Reshaping a nanobody interface with 8-oxo-dGTP diphosphatase

The starting design is a nanobody that sits against a helix and the neighbouring strands of 8-oxo-dGTP diphosphatase from Eubacteriales. Every structure and binding effect described here is computed, and none has been measured.

Target sequence: MIEVTAAIIRQNGKILICQRPADKNCGLLWEFPGGKIEVGESGEQCVIRECYEELGIMLRVECELTDVVYKYPDRTVHIYFYLCEIVSGVPKNKEHNAIAWITPNELRQYKFCPADAKMLKMLLEESDSILFK

Starting nanobody: QVQLQESGGGLVQAGGSLRLSCAASGSISSFYFIGWYRQAPGKQRELVAVIRDTLKLYADSVKGRFTISRDNAKNTVYLQMDSLRPEDTAVYYCNAVRLGGTPQEYWGQGTQVTVSS

Structure prediction before any mutation:
């Protein structure tokens, strides 16, 4: 089972989403930034490292919102979703096809990777408690 | 008001070592992150290393060669730089982030590190 982190980065009532490169699995689908946990790395270390590498930002991790085990035909992933705030830097698109700041009302305008479904449901149903607490 | 003062820069031959120090005017335990960035002429500033409690993050280009550490009693953060390369030549800046209602970011004046071949 592959351990993966994803960051729910909030700012001014919006969240940051990233579009996967066209030449990757789930190409041009949207996701939350993050990556694979390395040996000896905590989930918090991983999500901070990955978002610095992908976006050039440093994050404060506030809490784990949820986790998902998702089974693909060739592998199983365990994704930990962390609520985060930017404490340094401005997001710069280093690795994705596009990045966007969106409100929860705009989520339906974007097609997401299937593993993100549980987190999307939470954002649609609990947006005030997630974005403004 | 937070003040950060770097020291320890200089000229060194490739393969050599330097230790940078960043002295803070307040308690470094109050910072969420404290660490080092560098900027070579004509290039964007980049993270070198950052520390928070036991969490340390290093740029890939310095892993295994640079070590960040802190001394809370002296309110000082150190960057031990070993196996220096000409590519490490840059102005090194101490940087700190304090949480609050709005995160606050502080920068030192910078110290020059020059690595000759």
């Amino acid at each position: 089972m592959i351990e993966v982190t994803a960051a729910i980065i909030r700012q001014n009532g919006k969240i940051l989403i990233c579009q996967r490169p066209a030449d990757k699995n789930c190409g041009l689908l949207w996701e939350f930034p993050g990556g694979k946990i390395e040996v000896g790395e905590s989930g918090e270390q991983c999500v901070i490292r990955e978002c610095y590498e992908e976006l050039g930002i440093m994050l404060r991790v506030e809490c784990e919102l949820t986790d998902v085990v998702y089974k693909y035909p060739d592998r199983t992933v365990h994704i930990y979703f962390y609520l985060c705030e930017i404490v340094s830097g401005v997001p710069k698109n280093k690795e994705h096809n596009a990045i966007a700041w969106i409100t929860p009302n705009e989520l339906r305008q974007y097609k997401f990777c299937p593993a993100d479904a549980k987190m999307l449901k939470m954002l649609l149903e609990e947006s005030d408690s997630i974005l403004f607490k | 008001q937070v003040q950060l003062q770097e020291s320890g820069g200089g000229l060194v031959q490739a393969g050599g070592s330097l230790r940078l120090s960043c002295a803070a005017s307040g308690s470094i335990s109050s910072f969420y992150f404290i660490g080092w960035y560098r900027q070579a002429p004509g290039k964007q500033r980049e993270l070198v290393a950052v520390i928070r409690d036991t969490l340390k993050l290093y740029a890939d280009s310095v892993k295994g060669r640079f070590t960040i550490s802190r001394d809370n009693a002296k309110n000082t953060v150190y960057l031990q730089m070993d196996s220096l390369r000409p590519e490490d030549t840059a102005v090194y800046y101490c940087n700190a982030v304090r949480l609050g209602g709005t995160p606050q970011e502080y920068w030192g004046q910078g110290t020059q590190v020059t690595v000759s071949s």

Residues are numbered sequentially along each chain, without an antibody numbering scheme. The binder's CDR2 lies along the target helix, from Glu44 to Arg49. Its CDR3 covers the strands around target Arg60 and Val87, and CDR1 reaches both regions. Every swap is in the binder, and each mutant is built on and compared with the reference, the best design so far.

The first mutant combines p.Tyr32Phe in CDR1 with p.Arg52Lys in CDR2. Tyr32 rests on target Arg60, and Arg52 forms a salt bridge with target Glu44. The predicted advantage goes to the reference by a wide margin. No reliable pose emerges, so it is unclear whether the missing hydroxyl or the shorter cation matters more.

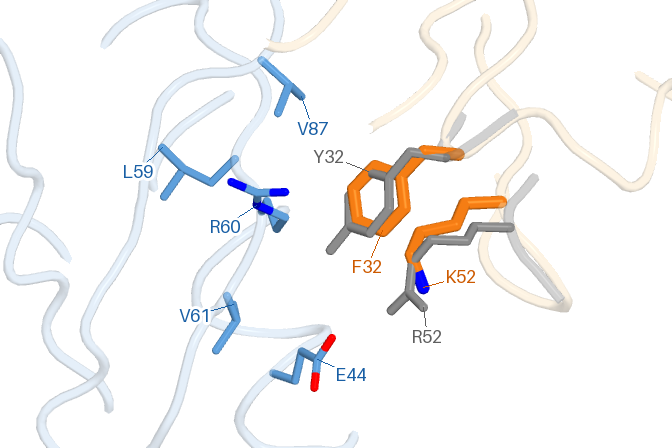
Swaps p.Tyr32Phe and p.Arg52Lys near target Glu44 and Arg60, with old side chains gray, new ones orange and target residues blue. The close-ups each come from a single predicted structure, whose polar contacts are dashed; the text goes by what most predictions agree on, which may be fewer bonds.

Next, p.Tyr32Gly joins p.Leu99His in CDR3. Both original residues touch target Arg60, and Leu99 also meets target Val87. On this prediction, the pair would make binding much weaker. The mutant has no dependable placement, perhaps because it disturbs the packing around that arginine twice over.

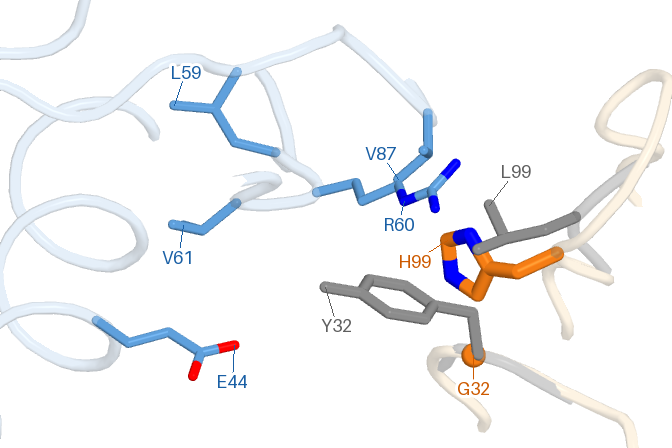
Swaps p.Tyr32Gly and p.Leu99His, overlaid on the reference pose, near target Arg60 and Val87.

In CDR3, p.Val97Met and p.Glu105Ile replace a valine lying against target Val87 and a glutamate hydrogen-bonded to target Ser88. With both in place, the binder is expected to hold far more loosely. Its position is uncertain, though isoleucine cannot keep that bond and methionine may crowd the site.

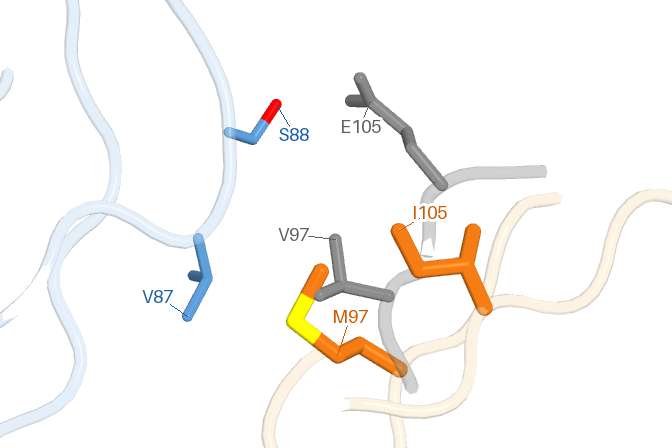
Swaps p.Val97Met and p.Glu105Ile near target Val87 and Ser88.

The swaps p.Phe33Val and p.Leu55Arg alter a CDR1 ring nestled among target Ile48, Met58 and Val87, and a CDR2 leucine against target Gln45. The computed result is a regression from the reference. No firm pose is found, but valine plausibly covers too little of the hydrophobic patch.

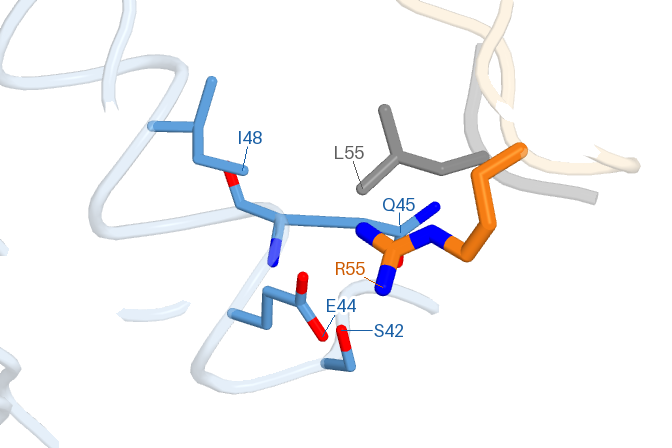
Swap p.Leu55Arg, overlaid on the reference pose, near target Glu44, Gln45 and Ile48.

Another mutant pairs p.Phe33Tyr, on that same patch, with p.Arg52Phe, at the salt bridge to target Glu44. The predicted advantage goes to the mutant, which becomes the reference. Tyr33 packs against target Ile48, Met58 and Leu59 and hydrogen-bonds to the backbone of the last, while Phe52 lies across target Glu44, Gln45 and Ile48. The pose shifts: binder Val50 reaches target Met58, and binder Asp53 and Thr54 both bond to target Gln45. Binder Asp60 escapes the like charge of target Glu53, although binder Leu47 loses a backbone bond and Pro103 a packing contact. Together these changes seem to outweigh the lost salt bridge.

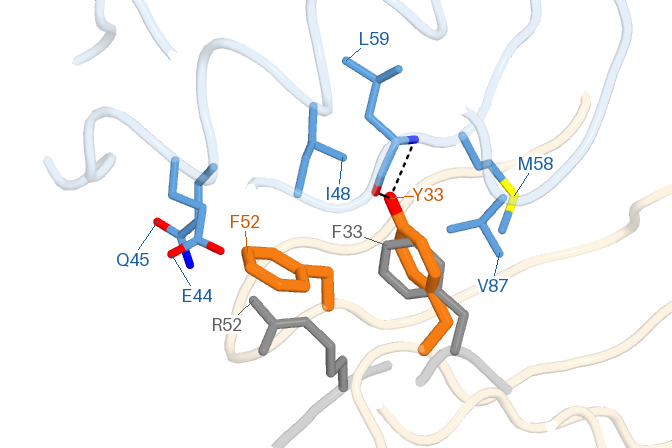
Swaps p.Phe33Tyr and p.Arg52Phe near target Glu44, Gln45, Ile48, Met58 and Leu59.

Then come p.Phe31Leu, at a CDR1 position with no lasting contact, and p.Leu99Asp, where leucine leans on target Arg60. These are predicted to strengthen binding, and both are carried forward. Asp99 makes a salt bridge with the arginine, and binder Tyr33 and Pro103 regain target Val87. Leu31 still makes no steady contact, so charge pairing is the likelier explanation, though neither swap is tested alone.

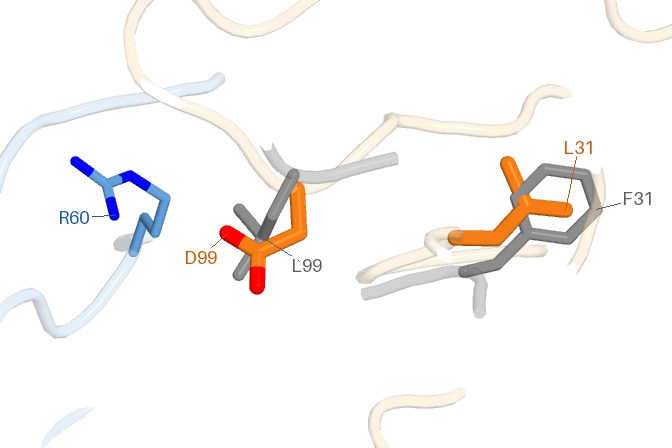
Swaps p.Phe31Leu and p.Leu99Asp, with target Arg60.

The single swap p.Glu105Gln changes a residue that now only grazes target Val87. The modelled binder grips more tightly, and the swap is kept. Gln105 hydrogen-bonds to the backbone of that valine, although binder Tyr33 slips off it. An amide can donate a hydrogen bond where a carboxylate cannot, which probably accounts for the gain.

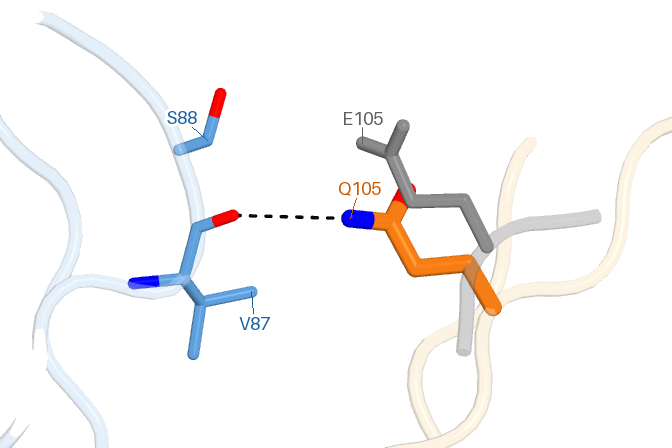
Swap p.Glu105Gln near target Val87 and Ser88.

In CDR2, p.Asp53Ser alters a hydrogen-bond partner of target Gln45, and p.Ala59Ile a residue just brushing target Tyr52. The prediction is a large step back from the reference. Ser53 scarcely reaches the glutamine and Ile59 adds no real packing, though binder Tyr33 returns to target Val87. The missing bond is a likely cost.

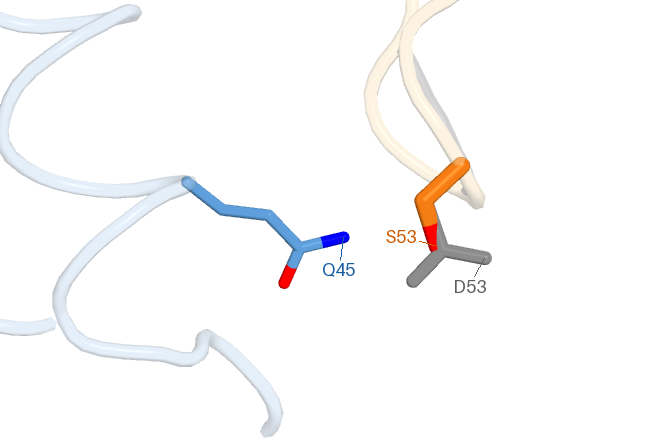
Swap p.Asp53Ser beside target Gln45.

Further along the loop are p.Thr54Leu and p.Leu55Phe. Thr54 bonds to target Gln45, and Leu55 fits against target Gln45, Ile48 and Arg49. The computed comparison strongly favors the reference. The mutant finds no settled pose; losing a hydroxyl while adding bulk may spoil the fit to the helix.

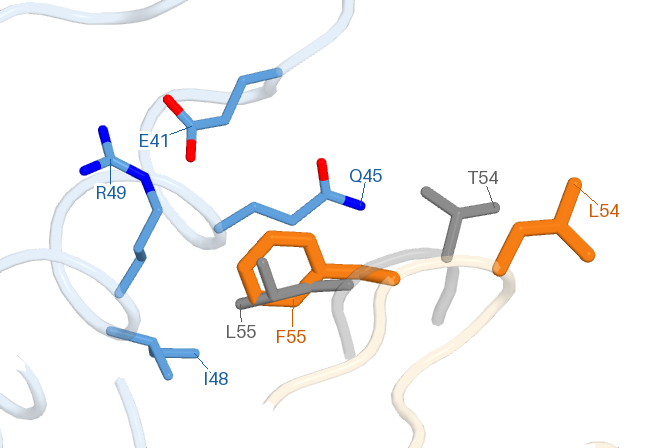
Swaps p.Thr54Leu and p.Leu55Phe near target Gln45, Ile48 and Arg49.

The pair p.Tyr33His and p.Phe52Trp exchanges the two rings that meet at target Ile48, the first also bonded to the backbone of target Leu59. Binding is predicted to be much weaker, with no trustworthy pose. Histidine may be too short and polar, or tryptophan too large, so being aromatic is apparently not enough.

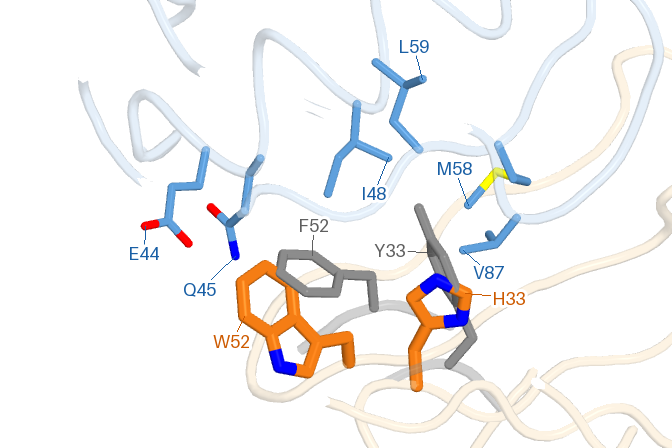
Swaps p.Tyr33His and p.Phe52Trp near target Gln45, Ile48, Met58 and Leu59.

On its own, p.Phe52Leu replaces the ring spanning target Glu44, Gln45 and Ile48. The binder is then expected to hold more loosely. Leu52 hardly touches the helix, and three binder neighbours lose contacts: Tyr32 with target Glu44, Tyr33 with target Ile48, and Asp53 with target Gln45. The phenyl ring therefore seems to seat the surrounding residues as well as itself.

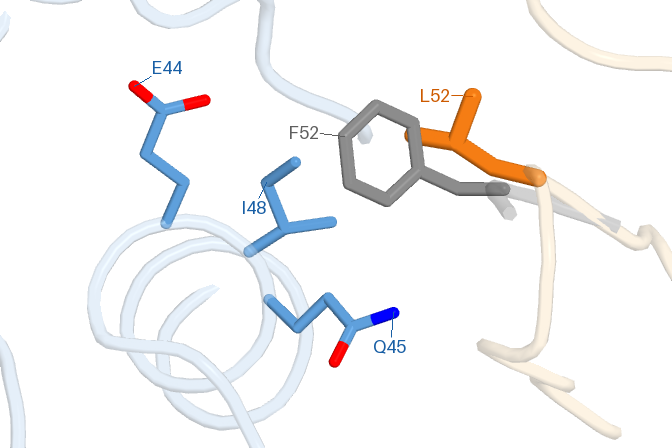
Swap p.Phe52Leu near target Glu44, Gln45 and Ile48.

The same ring changes in p.Phe52Ser, accompanied by p.Leu57Phe, where leucine packs against target Arg49 and Tyr52. The modelled result is a severe regression, and the pose is unresolved. Serine presumably leaves even more of the helix bare than leucine does, while the effect of Phe57 cannot be separated.

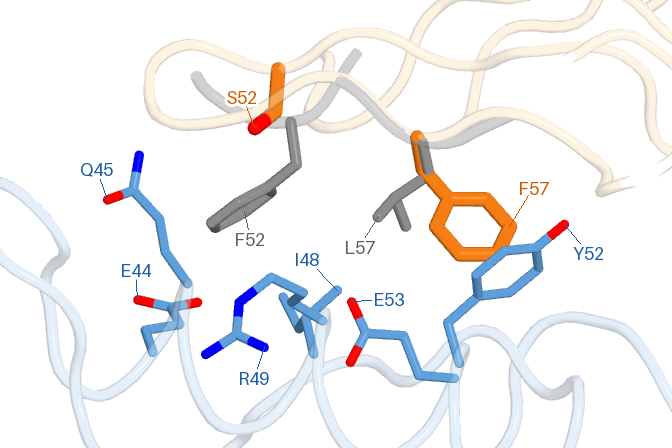
Swaps p.Phe52Ser and p.Leu57Phe, overlaid on the reference pose, near target Gln45, Ile48, Arg49 and Tyr52.

The following mutant carries p.Tyr32Thr and p.Ala59Gly. Tyr32 by now packs on target Ile48 and Arg60 and hydrogen-bonds to target Glu44 and the backbone of target Val61; Ala59 only skims target Tyr52. The reference has a large predicted advantage. Thr32 keeps no steady contact, Gly59 remains marginal, and binder Leu57 leaves target Arg49. Threonine is probably too short to link helix and strand.

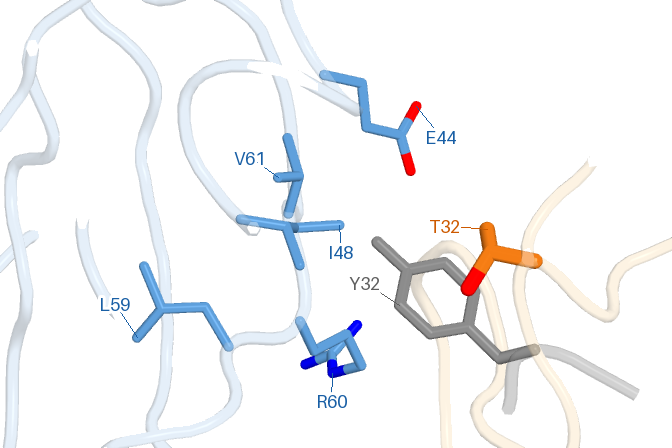
Swap p.Tyr32Thr near target Glu44, Ile48, Arg60 and Val61.

With p.Thr54Gly and p.Leu55Lys, the swaps fall again on a hydrogen-bond partner of target Gln45 and the leucine packed beside it. They would, by this prediction, greatly weaken binding. No clear pose results, but glycine lacks the hydroxyl and lysine could bring positive charge near target Arg49.

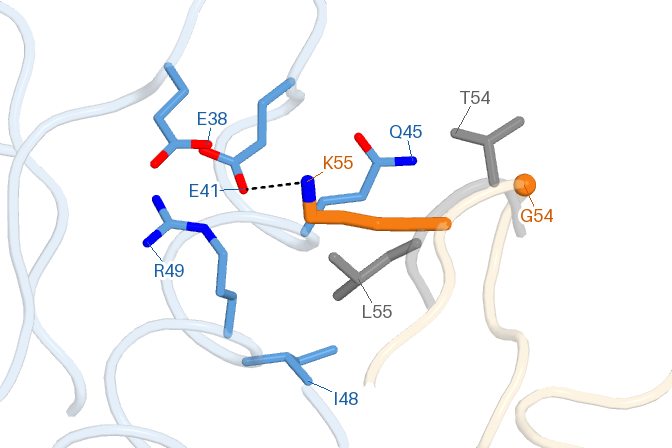
Swaps p.Thr54Gly and p.Leu55Lys near target Glu41, Gln45, Ile48 and Arg49.

The swap p.Tyr33Asn, at the ring on the hydrophobic patch, comes with p.Pro103Ala, at a CDR3 residue lightly touching target Arg60 and Glu85. The computed hold is far looser. Asn33 barely reaches target Met58 and Val87, and binder Asp53 loses its bond to target Gln45. Ala103 gains a backbone bond to target Glu85 and binder Tyr37 meets target Ser88, but these evidently do not compensate.

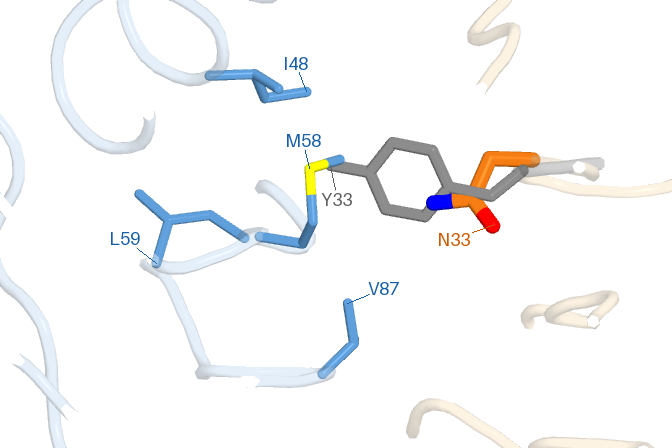
Swap p.Tyr33Asn near target Ile48, Met58, Leu59 and Val87.

Now p.Ala59Gly, at the fringe of target Tyr52, is paired with p.Gly101Glu, where the glycine backbone bonds to target Arg60. The prediction is an improvement, and this mutant becomes the reference. Neither new residue makes much contact. Binder Gly100 takes over the bond to the arginine, and binder Tyr33 gains target Val87 as binder Val97 lets go. The contacts do not clearly explain the gain, but its occurrence suggests that Thr32 was the main liability when Gly59 appeared before.

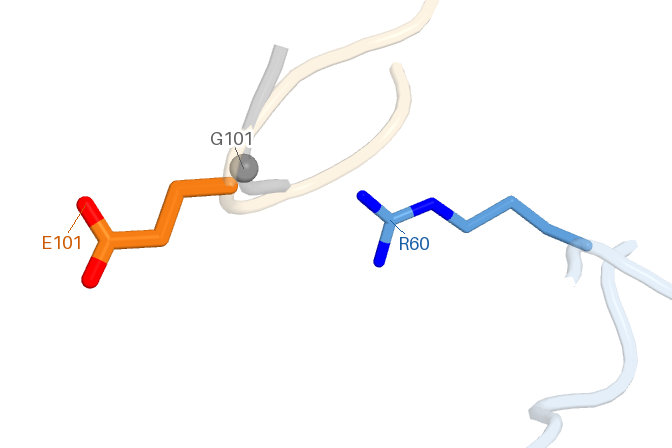
Swap p.Gly101Glu beside target Arg60.

The swaps p.Tyr33Arg and p.Leu57Glu replace two residues that share target Met58, with Leu57 also against target Arg49 and Tyr52. The reference is far ahead in predicted binding. The mutant cannot be placed with confidence, possibly because it puts two charges on largely nonpolar surface.

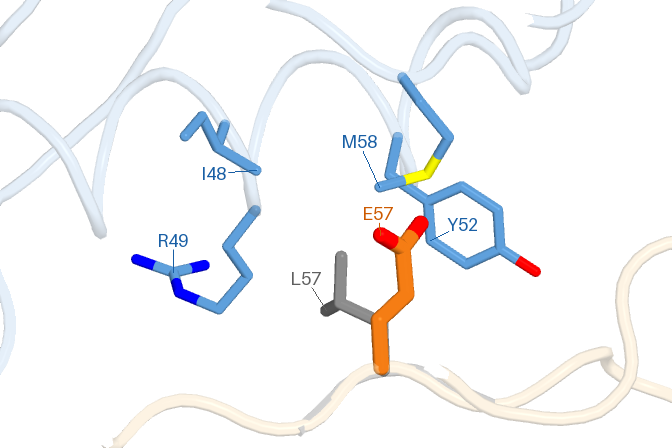
Swap p.Leu57Glu, overlaid on the reference pose, near target Arg49, Tyr52 and Met58.

Two reversions, p.Tyr33Phe and p.Gly59Ala, affect the tyrosine bonded to the backbone of target Leu59 and the glycine near target Tyr52. They are predicted to weaken binding. Phe33 keeps all the packing but loses the hydrogen bond, and Ala59 stays peripheral. Binder Leu47 gains target Met58, while binder Asp60 loses a salt bridge to target Lys94. The hydroxyl probably matters, although it is not tested in isolation.

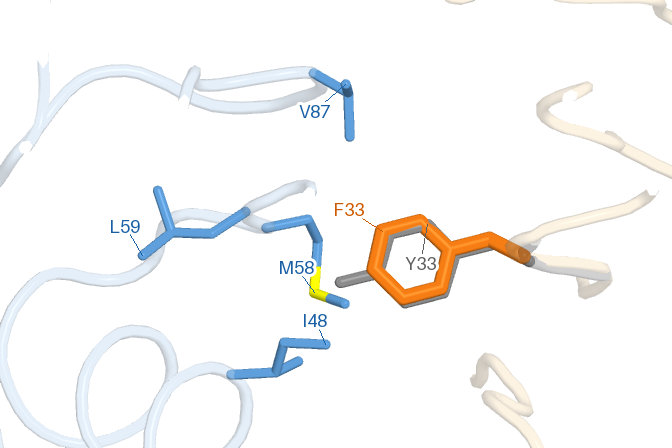
Swap p.Tyr33Phe near target Ile48, Met58, Leu59 and Val87.

The best design overall carries p.Phe31Leu, p.Phe33Tyr, p.Arg52Phe, p.Ala59Gly, p.Leu99Asp, p.Gly101Glu and p.Glu105Gln. It is predicted to bind far better than the start, through a confidently modelled interface.

Final nanobody: QVQLQESGGGLVQAGGSLRLSCAASGSISSLYYIGWYRQAPGKQRELVAVIFDTLKLYGDSVKGRFTISRDNAKNTVYLQMDSLRPEDTAVYYCNAVRDGETPQQYWGQGTQVTVSS

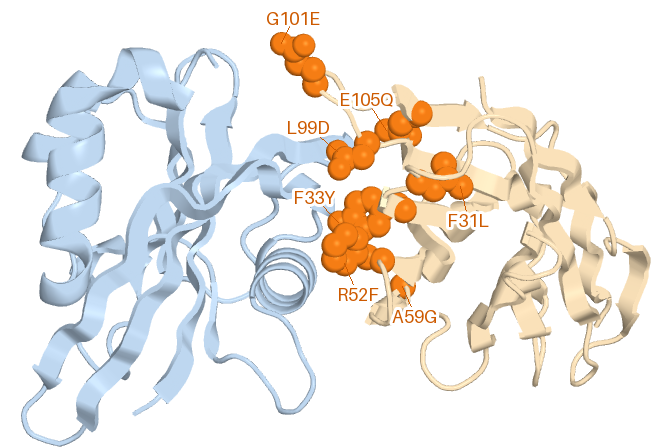
The final complex, with the target pale blue, the binder pale orange and side chains that differ from the start as orange spheres.

For this target, the predictions favor an aromatic core in the binder: Tyr32 linking helix and strand, Tyr33 covering the patch around target Ile48 and Met58 while bonding to the backbone, and Phe52 lying along the helix. Beside that core, they favor hydrogen-bond partners for target Gln45 at binder positions 53 and 54, and leucines at 55 and 57. In CDR3, they favor an acid at 99 facing target Arg60 and an amide at 105 for the backbone of target Val87. They disfavor shrinking the core rings, placing charges on the nonpolar patch and adding bulk along the helix, though most of this evidence comes from paired swaps.